Reading a minibinder interface with OsmC

A phenylalanine projects from a strand of osmotically inducible protein OsmC, from Alphaproteobacteria, and together with two neighboring loops forms the site addressed here by an 87-residue helical minibinder. All structures are computed, and every reported effect rests on a model's assessment of the interface, not on measurement.

Target sequence: MNVNVNENRNKRARVAKAAHVSGCRMDLSVRHFGPMTADEPEIAGGTDKGPSPLEYVTSGLAACQLVTVTKIADAMEFSYSDLTVDAEADVKFRAAKGAMSPIPRFSAARLVVRMQSPEPPERRAQLEELVEERCPVSNLFLDAGLAPEVVWTFEPA

Starting binder: MYDLPEETLEDLEEYAEKAKELAEKGKVEELVEYFEELMEDLSEEEYLVFMYMLYEKLGMDPLENVRKNPAKKSPEEVAENIIKKIQ

Predicted structure:
Amino acid sequence: MNVNVNENRNKRARVAKAAHVSGCRMDLSVRHFGPMTADEPEIAGGTDKGPSPLEYVTSGLAACQLVTVTKIADAMEFSYSDLTVDAEADVKFRAAKGAMSPIPRFSAARLVVRMQSPEPPERRAQLEELVEERCPVSNLFLDAGLAPEVVWTFEPA
Amino acid sequence: MYDLPEETLEDLEEYAEKAKELAEKGKVEELVEYFEELMEDLSEEEYLVFMYMLYEKLGMDPLENVRKNPAKKSPEEVAENIIKKIQ
């Protein structure tokens, strides 16, 4: 049986390392950045010494959306200030057919994008459309059937 | 310890009381079905808090279900262990 190994691997892959410390606690690193601590809360069997892995994913959703806003707004010469993005991602246990243990899965995602801006409504709508189309982490959730519910709030400048 | 709304905590308390009643009656199958129903409705955190409250109401170690291999205990194993321990 001949397994096709991709000989043209993308050398620009995003790379992260998780190094176990103890129990659920680990040190994360990305390129020269680190260590960043991850753990689990006590209710989930950890020691609460850092964000959980699922909270790092949720933070990545917020961060990716925020960067996407900044890049699209800059390209549009869209005026804004005080930009924040809040992300929520729900996780539920599901009984798995034939499995002994419940399976945790993401079940929903939400984003709130907030800024001050003098821009008119039609430019706001254009920004929204482009950002929602072009955020890679939002698209990951979308492709999983969990399209984030996105709320946009523009405050007068 | 829990960043959940007070209303949610009150609901979880009621759910734990109902589960306690099923356990005291020795109703393994009904308790399993109730756990599965709650897994459908509750977030992961809410379910873990519910279990904590249930174990506490039963005089059991409230973190027993999450120690070391928490994801490997099926609802049936949990229900059977609870009923065995409280008899």

That phenylalanine is target Phe93, which shares its strand with Asp90, Val91 and Lys92. One target loop runs from Pro41 to Gly46, and the other includes Ala99 to Pro102. Each mutant is made from the incumbent, the best design so far, and compared with it.

Problem. Does Tyr47 to Leu, in the binder's third helix, make a better predicted binder?

Solution. No, a worse one. The tyrosine rests against target Phe93, whereas the leucine cannot be placed with confidence. Leucine is hydrophobic but lacks a flat ring, which suggests that Phe93 favors an aromatic partner here. Tyr47 stays.

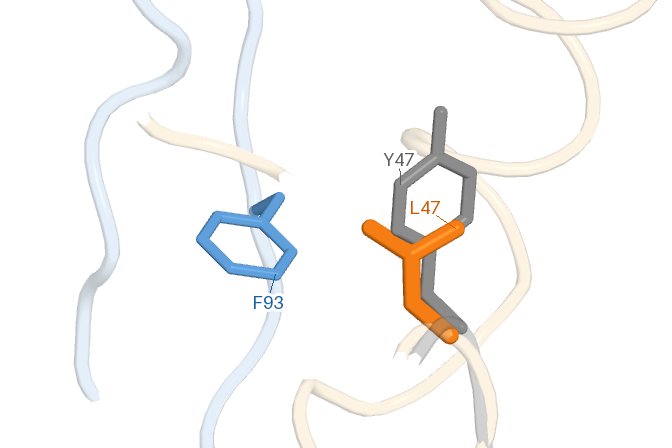
Tyr47 to Leu near target Phe93, with the mutant laid onto the earlier pose, the old side chain gray, the new one orange and the target residue blue. Here and below, any dashes link polar atoms that lie close in one sampled model; the text follows the consensus of the predictions, so the two can differ.

Problem. In which direction does Lys73 to Leu, in a binder loop, push predicted binding?

Solution. Nowhere; it stays about level. Both side chains only graze target Ser101 and Pro102, so there is probably little surface for a leucine to bury. The incumbent stands.

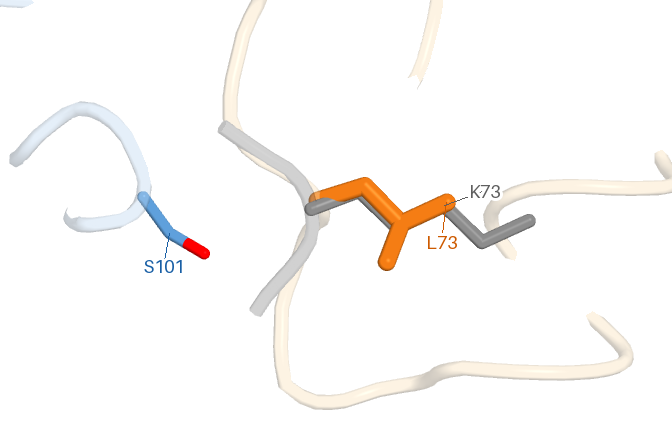
Lys73 to Leu beside target Ser101.

Problem. Would Met1 to Ile, at the binder's amino terminus, tighten or loosen the modelled grip?

Solution. Neither, likely. The methionine has no steady target contact, and the isoleucine's placement is uncertain, so the contacts offer little to interpret. Met1 remains.

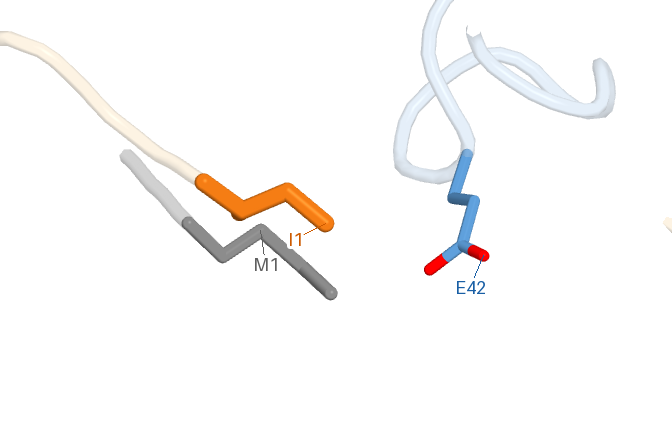
Met1 to Ile with target Glu42.

Problem. Explain what Glu40 to Tyr, in the binder's second helix, and Ser43 to Met, in the following loop, together do to binding.

Solution. They leave predicted binding essentially unchanged. Glu40 makes a backbone hydrogen bond to target Lys92, while the tyrosine bonds to and leans on target Arg94. Ser43 skims target Val91 and Lys92, while the methionine lies against Asp90 and Lys92. Binder Met1 and Tyr2 also pick up target Ile43 and Pro41, respectively. Added contacts need not mean a better interface, and neither mutation is kept.

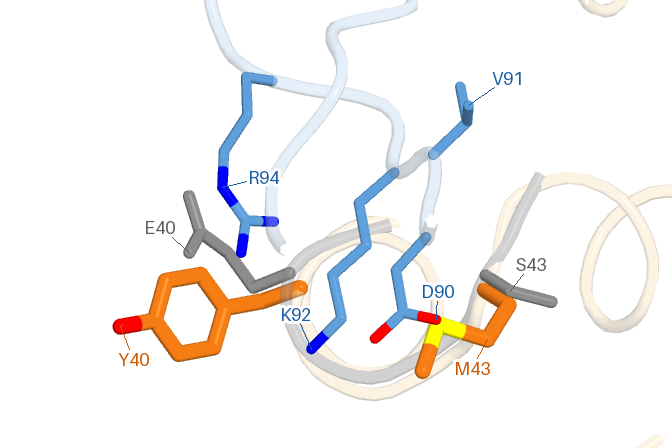
Ser43 to Met and Glu40 to Tyr with target Asp90, Val91, Lys92 and Arg94.

Problem. Is Asp41 to Asn, in the second helix, expected to improve the binder?

Solution. No, it is expected to worsen it. The aspartate lightly touches target Lys92, and the asparagine has no reliable placement. Since the swap preserves size but removes a negative charge, lost attraction to the lysine is a plausible cause. Asp41 stays.

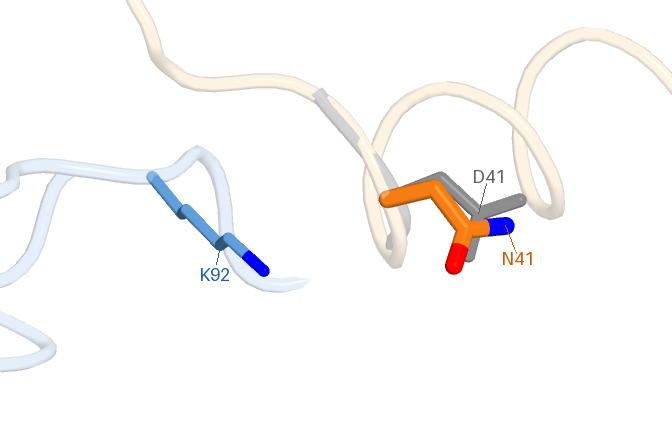
Asp41 to Asn near target Lys92.

Problem. Which way does Leu48 to Phe, in the binder's third helix, push computed binding?

Solution. Downward. The leucine bridges two parts of the target, touching Ile43 and Ala44 on the loop and Phe93 on the strand. The model finds no convincing position for phenylalanine, perhaps because a rigid ring is too bulky for that space. Leu48 is retained.

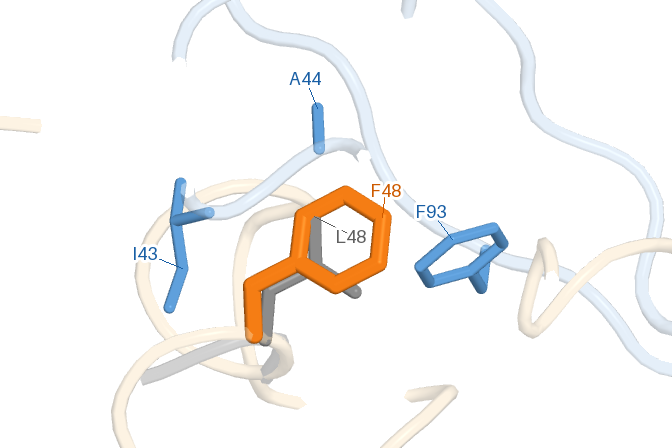
Leu48 to Phe, laid onto the earlier pose, with target Ile43, Ala44 and Phe93.

Problem. Would binder Ser43 to Thr tighten or loosen the predicted grip on the target?

Solution. Tighten it. Where serine merely brushes target Val91 and Lys92, threonine settles against target Asp90, although binder Ser74 loses its contact with target Met100. Threonine keeps the hydroxyl and adds a methyl group, which may fill a small gap or steady the loop. This mutant becomes the incumbent.

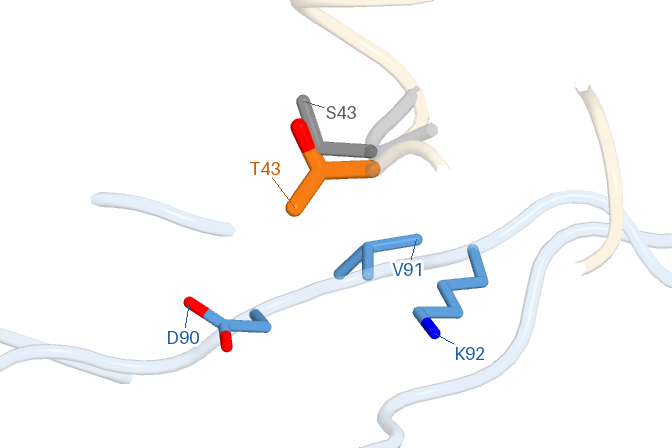
Ser43 to Thr with target Asp90, Val91 and Lys92.

Problem. Explain what Leu42 to Ala, in the same binder loop, does to binding.

Solution. It impairs predicted binding. The leucine scarcely reaches target Lys92, and the alanine's position is unresolved, so direct contacts do not explain the loss. The larger side chain may support the binder's own structure. Leu42 stays.

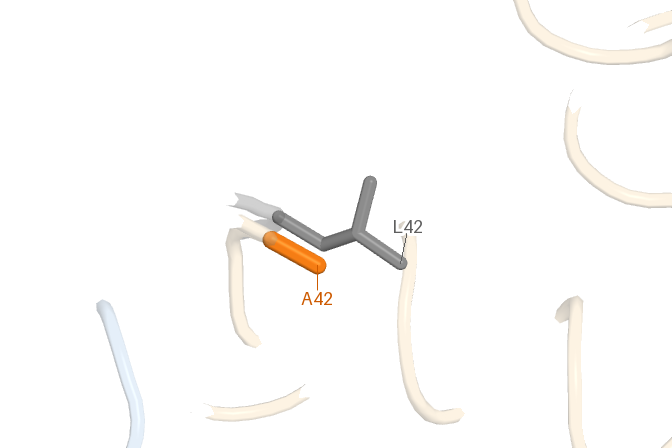
Binder Leu42 to Ala, with no target residue close enough to draw.

Problem. Does Glu44 to Gln, in the binder's third helix, give a better binder in the model?

Solution. No, it is much the same. Both residues form a backbone-to-backbone hydrogen bond with target Val91 and lie against Val91 and Phe93, so the charge appears dispensable. Binder Val66 gains contacts with target Ala44 and Gly45, without evident benefit. The incumbent stands.

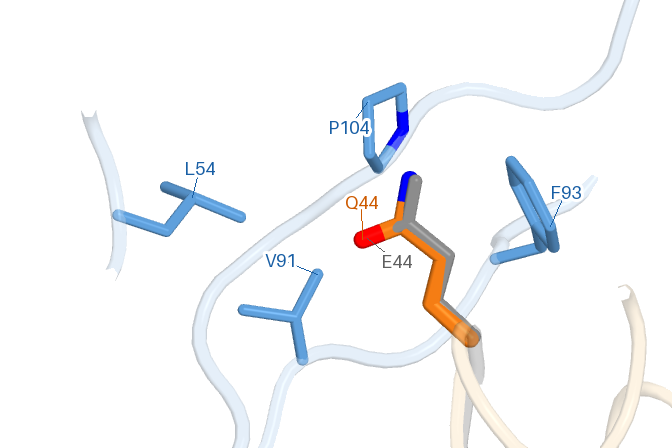
Glu44 to Gln among target Leu54, Val91, Phe93 and Pro104.

Problem. In which direction do Glu44 to Met and Ala71 to Leu, the latter in the binder's fourth helix, together push predicted binding?

Solution. Upward. Methionine preserves the backbone bond to target Val91 and the contacts with Val91 and Phe93, nonpolar neighbors that may suit it better than glutamate. Ala71 only grazes target Phe93 and Ser101, whereas leucine reaches target Met100. Binder Val66 also meets target Ala44 and Gly45, and binder Pro70 gains a backbone hydrogen bond to Ser101. The credit cannot be divided, and both mutations enter the incumbent.

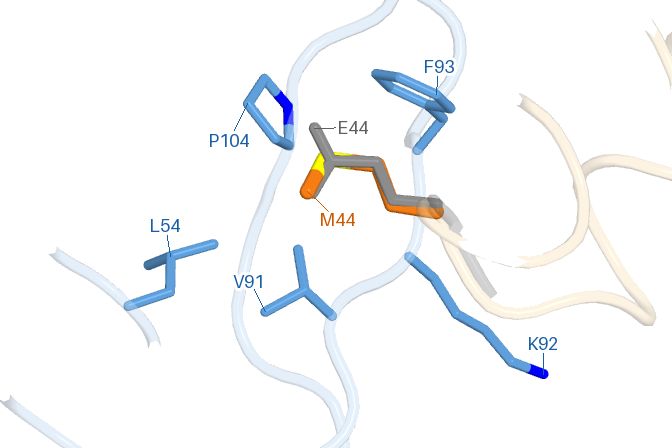
Glu44 to Met among target Leu54, Val91, Lys92, Phe93 and Pro104.

Problem. Would binder Leu71 to Pro tighten or loosen the modelled grip?

Solution. Loosen it. The contact with target Met100 gives way to a faint touch on target Ser101, and the backbone bond to Ser101 passes from binder Pro70 to Lys72. Proline offers less reach and cannot donate a helical hydrogen bond, and either could matter. Leu71 stays.

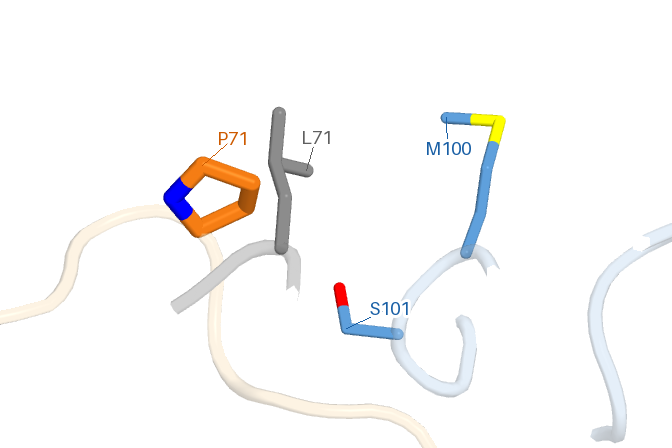
Leu71 to Pro with target Met100 and Ser101.

Problem. Explain what Tyr2 to Met, in the binder's opening loop, does to binding.

Solution. It leaves computed binding about where it was. Either side chain covers target Pro41 and Ile43, suggesting that nonpolar surface serves here with or without a ring. Tyr2 remains.

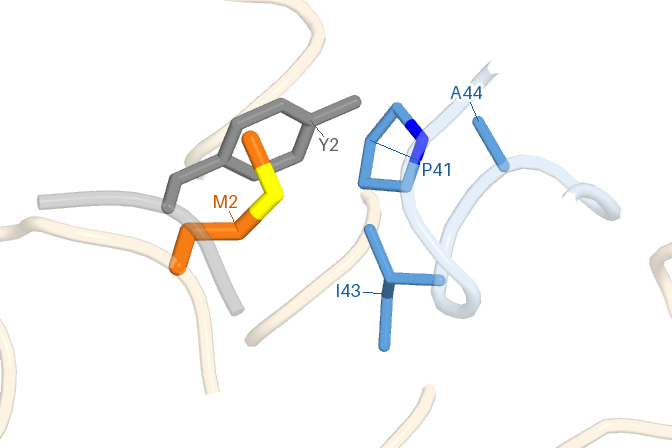
Tyr2 to Met with target Pro41, Ile43 and Ala44.

Problem. Do binder Tyr47 to Ser and Lys73 to Gly together make a better predicted binder?

Solution. No, a worse one. Serine still touches target Phe93, and glycine replaces lysine's glancing contacts with a backbone hydrogen bond to target Ser101, to which binder Leu71 also bonds. However, binder Leu48 loses Phe93, and binder Val66 shifts from target Ala44 and Gly45 to Ile43. Loss of the ring would fit the result for Tyr47 to Leu, though glycine's flexibility may contribute. Neither mutation is kept.

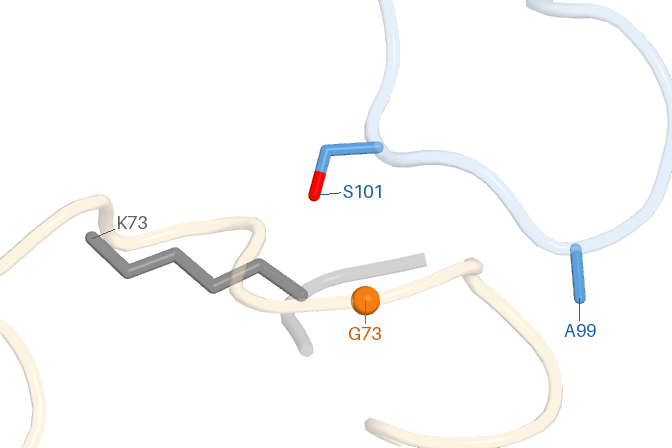
Lys73 to Gly with target Ala99 and Ser101.

Problem. Which way do Leu63 to Glu and Glu77 to Gln, in the binder's fourth and fifth helices, push predicted binding?

Solution. Neither way, appreciably. Leu63 rests on target Glu42 and Glu77 skims target Ala99, while neither replacement holds a steady contact. Binder Met1 and Tyr2 let go of the target loop, but binder Arg67 meets Glu42 and Leu71 meets target Phe93. These changes may offset one another, and the incumbent stands.

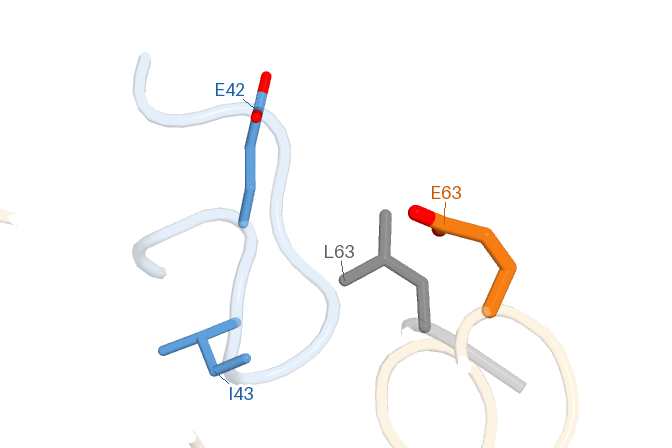
Leu63 to Glu with target Glu42 and Ile43.

Problem. Would Pro70 to Val, in the binder's fourth helix, tighten or loosen the predicted grip?

Solution. Tighten it, by a large margin. Proline's backbone bond to target Ser101 disappears and valine hardly reaches target Pro102, so the benefit is probably indirect. Binder Leu63 gains target Ile43, and binder Arg67 hydrogen-bonds to the backbone of target Glu42 and lies against Gly45, while binder Val66 leaves target Ala44 and Gly45. Removing proline's backbone constraint may let the helix sit better against that loop. The mutation is kept.

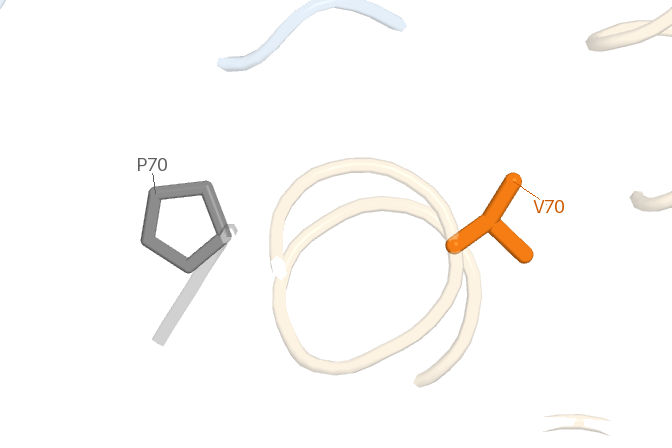
Pro70 to Val, with the old binder laid onto the new pose and no target residue close enough to draw.

This mutant is the best design overall, with far better predicted binding than the start. It carries Ser43 to Thr, Glu44 to Met, Pro70 to Val and Ala71 to Leu.

Final binder: MYDLPEETLEDLEEYAEKAKELAEKGKVEELVEYFEELMEDLTMEEYLVFMYMLYEKLGMDPLENVRKNVLKKSPEEVAENIIKKIQ

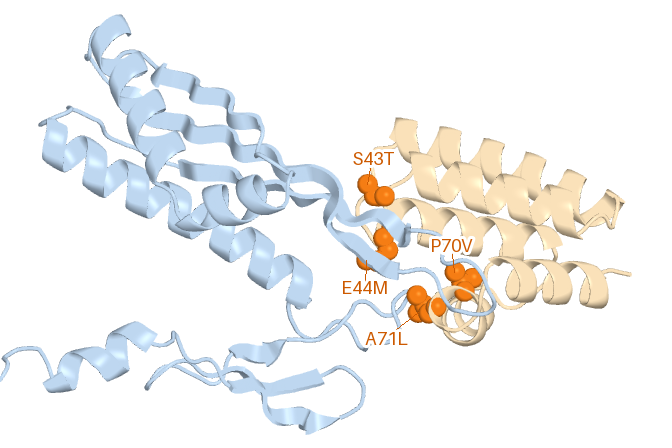
The final complex, with the target pale blue, the binder pale orange and the side chains that differ from the start as orange spheres.

The predictions favor a binder that covers target Phe93 and Ile43 with well-fitted hydrophobic side chains. Binder Met39, Met44, Tyr47 and Leu48 surround Phe93, while Met1, Tyr2, Leu48, Tyr52, Leu63 and Val66 gather around Ile43. Position 47 appears to want an aromatic ring, and position 48 does better with leucine than phenylalanine. Met44 and Leu71 are favored as a pair, with Leu71 ending up against target Ala44.

Hydrogen bonds involving backbone atoms frame this patch, linking binder Met44 to target Val91, binder Glu40 to target Lys92, and binder Arg67 to target Glu42 and Gly46. Near the target strand, the predictions favor an acidic residue at binder position 41, leucine at 42 and threonine at 43. They argue against shrinking binder Tyr47 or Leu42, enlarging Leu48, neutralizing Asp41, or placing proline at position 70 or 71.